User: How does this starting design, a 94-residue minibinder, sit on the tRNA threonylcarbamoyladenosine biosynthesis protein TsaE from Aerococcaceae?

Target: MQIITQSSQETQALAAALAPYLQAGMVLRLEGNLGAGKTTFTQGLGRALGIQRAIKSPTYTIVKEYSLDQMTLVHIDAYRLEAGGQEDMDWDYYLAADKVVLIEWAQFMEPALPNDYLWIDFSGQGDQDRLIQIHSQQEAGIYTDLLNKWLKNFFRRT

Starting design: GLSMDEFHEITRRLYKAFDNGDSEAIQAILAEFKEKAGDELRNNTAKGRKYARIMLGILADEFEPEDFIAFLKENPEVAKYVADNPELQELVNQ

A model of the two together, with the target as the first chain:
């Protein structure tokens, strides 16, 4: 499935349309080059979830946790794990069923990823246009229902 | 000592205190960590080094630069611990 957004505001609105349907146990893999829309999406999502400070990628911690009313959002930026150290991370904790997880640079923690997650790929199409490609790893997983609700909510709003 | 579950509880509360700008909670949580992890840190155990790395990383990411510098000056035992554990040096040389 793919969506084209025509502004950063629309990319943030796409993220905001997802927020009501996120549940503990869900994992989102964010892919795309710098400037492709990942940060814009992540900030829109954090705002819709009620996080007061703008979400930014962790640097030294690799992981940051945000306590929400009914779940914990875990933001992982695995870029620094390219140099090693993924075996020292407590993935059983950070990827536990009580978490909703956002992962950037997930190729550097591939062995720790669950069998099913939502893949969201961001690419630039020029000035403000972004191509956003979304799919789950498994066709009959919980993410199929999520995608349907998300897109209905997003297109209802637009 | 401090179990991994207890440590994760401490880091969760620390992140929330930073997100709320709650300086008193930050200081209380850091004092709790020093007390509960003190033996692991003094004995330089592998668990203590892991806890210290994670805690220093959080402080380096979340403090304003001047506040992190002040923290290091107010806590000379942290500087000594880093000197004994070179892998932590990058976290304090920002």
């Amino acid at each position: 499935m793919q969506i084209i957004t025509q502004s950063s505001q629309e990319t943030q609105a796409l993220a905001a349309a997802l927020a009501p349907y996120l549940q503990a146990g869900m994992v989102l893999r964010l892919e795309g080059n710098l400037g492709a829309g990942k940060t814009t999406f992540t900030q829109g999502l954090g705002r819709a979830l009620g996080i007061q400070r703008a979400i930014k990628s962790p640097t030294y911690t690799i992981v940051k946790e945000y306590s929400l009313d009914q779940m914990t959002l875990v933001h992982i930026d695995a870029y620094r794990l390219e140099a090693g150290g993924q075996e020292d991370m407590d993935w059983d904790y950070y990827l536990a069923a009580d978490k909703v997880v956002l992962i950037e640079w997930a190729q550097f923690m591939e062995p720790a990823l669950p069998n099913d997650y939502l893949w969201i790929d961001f690419s630039g199409q020029g000035d403000q246009d972004r191509l956003i490609q979304i799919h789950s790893q498994q066709e009959a997983g919980i993410y199929t229902d999520l995608l349907n609700k998300w897109l209905k909510n997003f297109f209802r709003r637009t | 000592g401090l179990s991994m579950d207890e440590f994760h509880e401490i880091t969760r509360r620390l992140y929330k205190a930073f997100d709320n700008g709650d300086s008193e909670a930050i200081q209380a949580i850091l004092a709790e960590f020093k007390e509960k992890a003190g033996d692991e840190l003094r004995n330089n155990t592998a668990k203590g080094r892991k806890y210290a790395r994670i805690m220093l990383g959080i402080l380096a990411d979340e403090f304003e630069p001047e506040d992190f510098i002040a923290f290091l000056k107010e806590n000379p035992e942290v500087a000594k611990y880093v000197a004994d554990n070179p892998e932590l040096q990058e976290l304090v040389n920002q």

Expert: Binder helix 1 runs from target D90, Y93 and Y94 to the strand carrying target K64. On helix 3, binder D61 hydrogen-bonds to the target's T59–T61 loop, while helix 6 meets target Y60 and R80. All structures and outcomes here are computed, not measured, so real binding may differ.

User: Does T11E make the association less stable?

Expert: No, predicted stability is about the same, so the start remains the reference, the best design so far. On helix 1, T11 grazes target E65. Glutamate adds packing and a hydrogen bond to target Y94, but repulsion from E65 may cancel the gain.

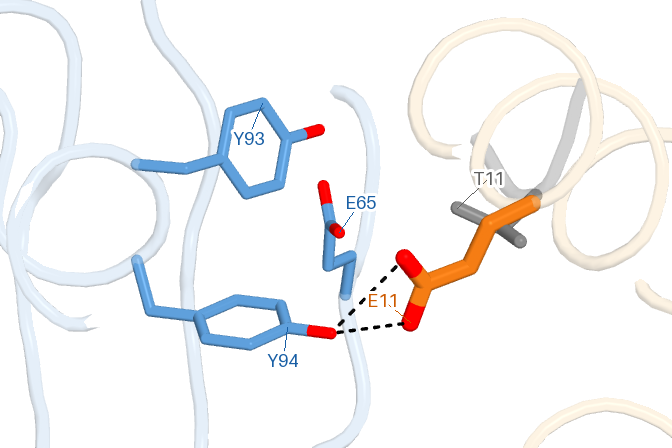
T11E near target E65, Y93 and Y94, with the old side chain gray, the new orange and target residues blue. These views use one predicted model apiece and draw its polar contacts as dashes; only those that persist from model to model count as bonds in the text.

User: Is the N85Q mutant a better binder than the reference?

Expert: No, they are predicted to be on par, and the reference stays. Neither amide keeps a target contact from this loop. Elsewhere, binder E87 takes over E90's salt bridge to target R80.

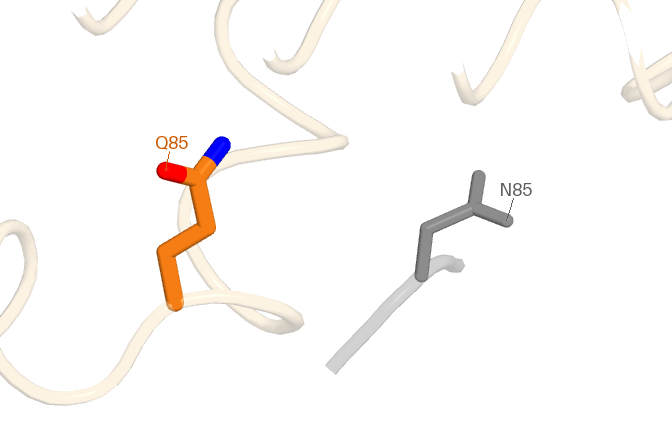
N85Q, with the old binder overlaid on the new pose and no target residue nearby.

User: Could I58Y with D61E cost the binder some grip?

Expert: Yes, the predicted grip loosens, and both are dropped. On the reference's helix 3, I58 rests against target T61 and D61 bonds to that loop's backbone. Larger side chains may fit poorly, but the mutant cannot be placed reliably, leaving the cause uncertain.

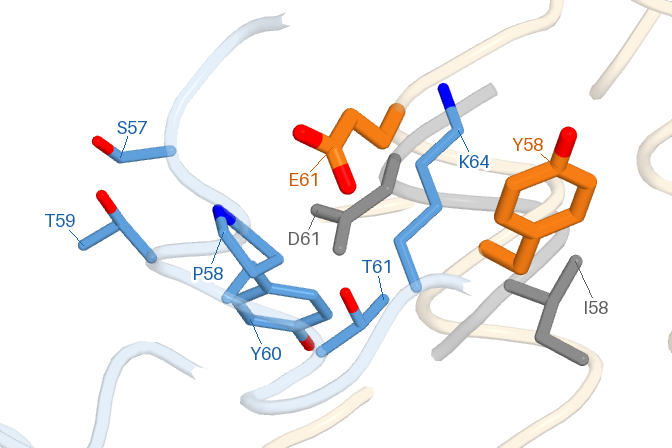
I58Y and D61E beside target T59, Y60, T61 and K64.

User: Do H8F, D19I and E90S destabilize the association?

Expert: Yes, it is predicted to be far less stable, so the reference stands. There, binder H8 hydrogen-bonds to target D90, binder D19 pairs with target R53 and K64, and binder E90 with target R80. The replacements remove the groups responsible, but the mutant's pose is uncertain and none can be blamed alone.

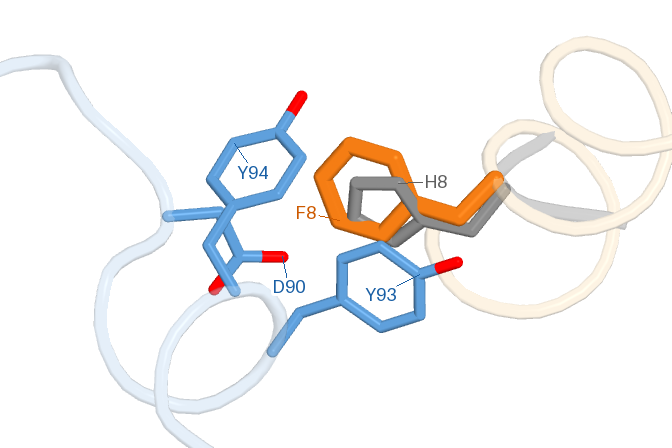
H8F overlaid on the earlier pose, near target D90, Y93 and Y94.

User: Does combining T11E, R12H and S23K give a better binder?

Expert: Yes, a far better one in the prediction, and it becomes the reference. E11 again bonds to target Y94. Next door, H12 trades arginine's hydrogen bond to target Y93 for one to target E65 and lies against target T72. K23, on helix 2, has no lasting contact. Histidine may help E11 sit near that acidic strand, but although T11E alone changes little, the credit cannot be divided.

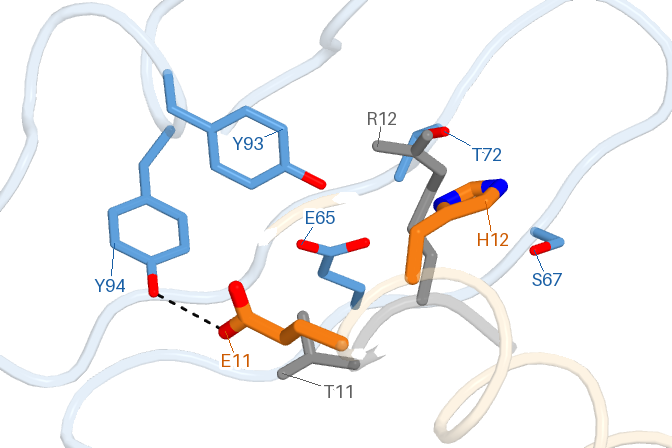
T11E and R12H among target E65, T72, Y93 and Y94.

User: Could D19E, K50M and I58M weaken the grip?

Expert: Yes, the modelled grip loosens, and none is kept. Binder K50, on helix 3, hydrogen-bonds to the backbone of target D88; methionine instead nestles against target D88–D90 and Y94. M58 only brushes target T61, and E19 stays marginal. Losing lysine beside an acidic patch may hurt, though the replacements are not separated.

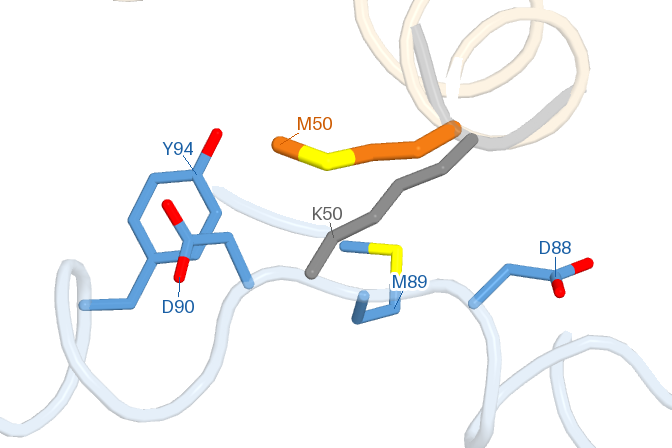
K50M near target D88, M89, D90 and Y94, with the old binder overlaid on the new pose.

User: Does Y15F make the complex less stable?

Expert: No, computed stability is about the same, and the reference is unchanged. This helix 1 ring loses its hydrogen bond to the backbone of target V63 but still lies against target K64 and E65, suggesting the hydroxyl is dispensable.

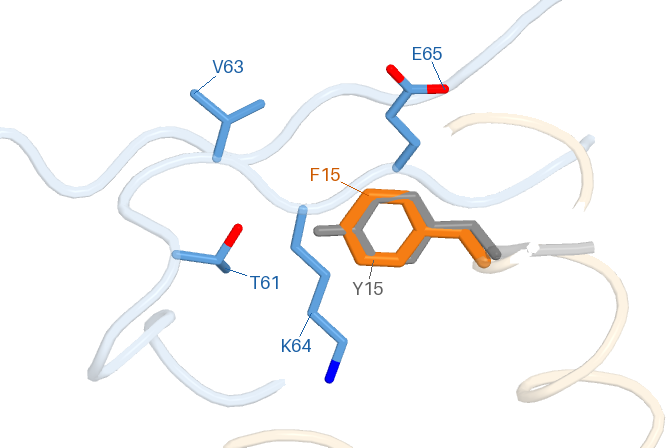
Y15F beside target V63, K64 and E65.

User: Does the mutant with M4F, G57S and E90W bind better?

Expert: No, predicted binding is on par, so none carries forward. Binder F4 touches target D90 as methionine does, and S57, on helix 3, adds packing against target Y60 and T61. On helix 6, W90 keeps contact with target Y60 but loses the salt bridge to target R80. Gains and losses may balance.

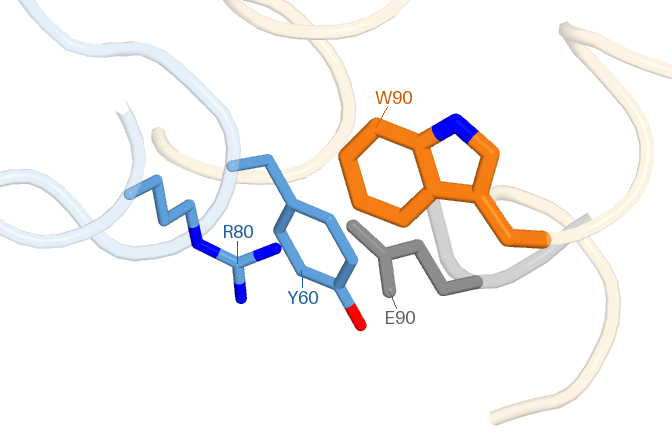
E90W near target Y60 and R80.

User: Could Y15F with D19Q cost some grip?

Expert: No, the predicted grip tightens, making this the reference. F15 keeps the ring's packing. Whereas D19 only skims the target in the previous reference, the longer, neutral Q19 reaches from helix 1 to lie against target Y66 and hydrogen-bond to the backbone of target S67. Since Y15F alone is neutral, glutamine probably supplies the gain.

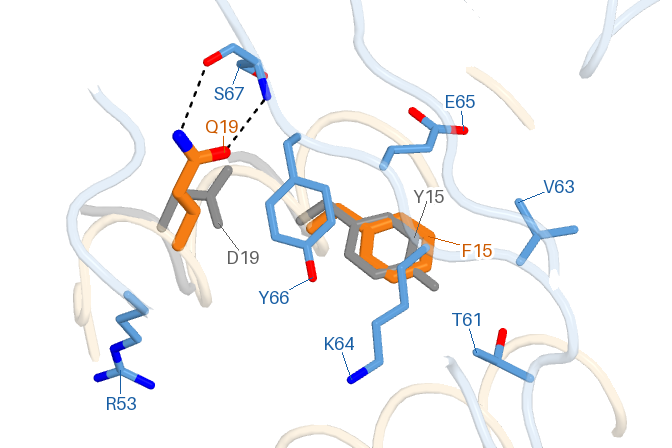
Y15F and D19Q along target V63–S67 and near target R53.

User: Do I58T and E62H make the association less stable?

Expert: Yes, far less stable by prediction, and both are discarded. Either residue at binder position 58 hardly reaches target T61. Further along helix 3, H62 touches target K64 but lacks glutamate's salt bridge to it. The lost charge may matter, as may threonine's weaker preference for helices.

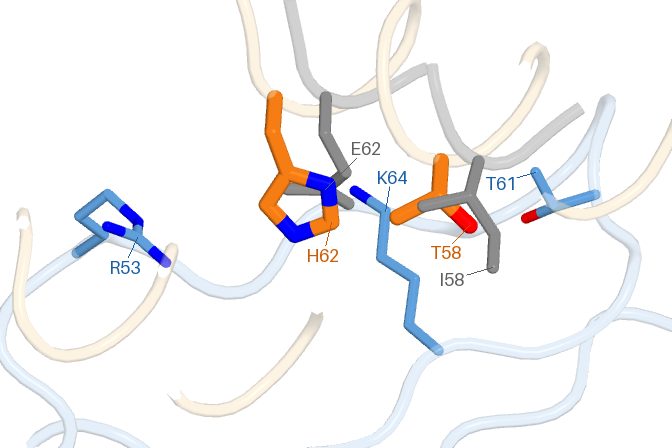
I58T and E62H near target R53, T61 and K64.

User: Is the V78L mutant a better binder than the reference?

Expert: Yes, it is predicted to bind better and becomes the reference. Neither side chain on helix 5 steadily touches the target. Elsewhere, binder D61 gains packing against target P58, T61 and K64, while binder E62 and E90 lose salt bridges to target K64 and R80, respectively. Leucine may adjust the binder's internal packing, but the contacts offer no direct explanation.

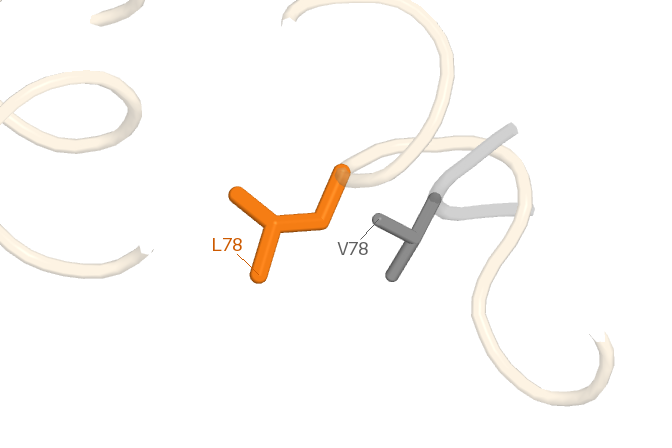
V78L, with no target residue close enough to show.

User: Could K50E with I58R loosen the binder's hold?

Expert: Yes, the predicted hold loosens greatly, so neither is kept. In the reference, K50 bonds to the backbone of target D88 and pairs with target D90. Glutamate could repel those acids, and arginine could crowd target T61, but no dependable pose is available to check either idea.

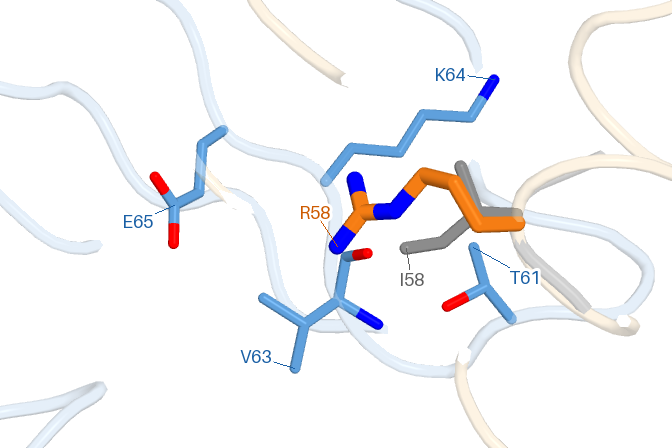
I58R overlaid on the earlier pose, near target T61, V63, K64 and E65.

User: Does Q19D destabilize the association?

Expert: Yes, modelled stability falls, so Q19 stays. Aspartate forms a salt bridge with target R53 but gives up target Y66 and S67. Those strand contacts appear to be worth more than the charge pair.

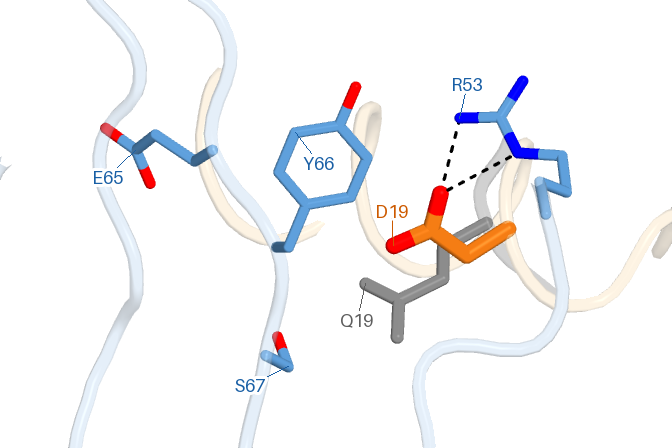
Q19D near target R53, E65, Y66 and S67.

User: Do H8F, F15S and L91V make a better binder?

Expert: No, predicted binding is far poorer, and the reference stands. Binder position 8 loses its hydrogen-bonding group for target D90, position 15 loses the ring against target K64 and E65, and position 91 shortens beside target Y60. Any could contribute, as the mutant's placement is unreliable.

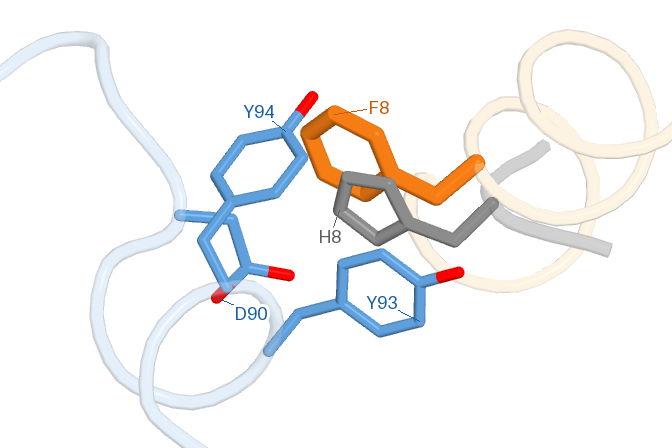
H8F beside target D90, Y93 and Y94.

User: Could H12N with D61S cost some grip?

Expert: Yes, the grip is expected to loosen, and neither is adopted. N12 retains the hydrogen bond to target E65. S61 still bonds to the target loop, but loses aspartate's broad packing and its bond to the backbone of target T59. That makes D61S the likelier cause, though it is not isolated.

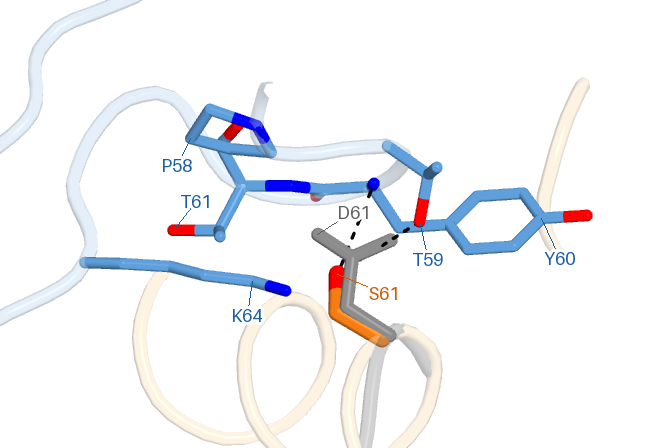
D61S beside target P58, T59, Y60, T61 and K64.

User: Which design is best overall?

Expert: The one carrying T11E, R12H, Y15F, D19Q, S23K and V78L. It is predicted to bind far better than the start, with a confidently modelled interface.

Final design: GLSMDEFHEIEHRLFKAFQNGDKEAIQAILAEFKEKAGDELRNNTAKGRKYARIMLGILADEFEPEDFIAFLKENPELAKYVADNPELQELVNQ

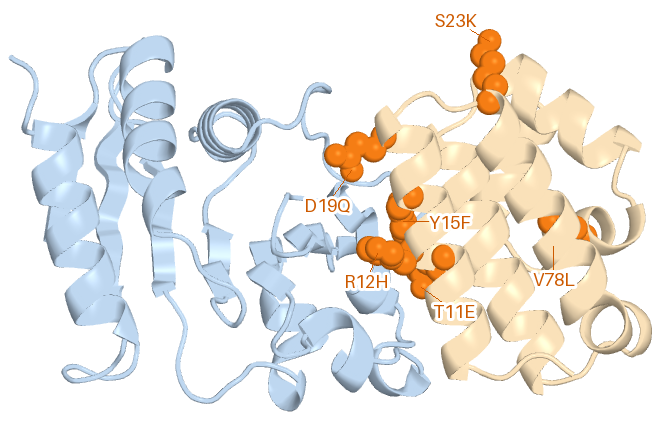
The final complex, with the target pale blue, the binder pale orange and side chains that differ from the start as orange spheres.

User: What does this target want from a binder?

Expert: On helix 1, the predictions favor an aromatic ring at 15 against target K64 and E65, and glutamine rather than aspartate at 19 for target Y66 and S67. They also favor designs with hydrogen-bonding H8, E11 and H12 facing target D90, Y94 and E65, respectively.

On helix 3, the favored design keeps a short carboxylate, D61, in the target's T59–T61 loop and matches charges: binder K50 and R53 face target D90 and D88, while binder E62 faces the target's own R53. Nonpolar binder A60, L88 and L91 cover target Y60, and leucine is preferred at 78, away from the interface.

The predictions argue against removing the charges at binder positions 50 and 62, resizing D61, replacing H8 or I58, or losing the ring at 15. Those cautions come from combined replacements, so each is tentative on its own.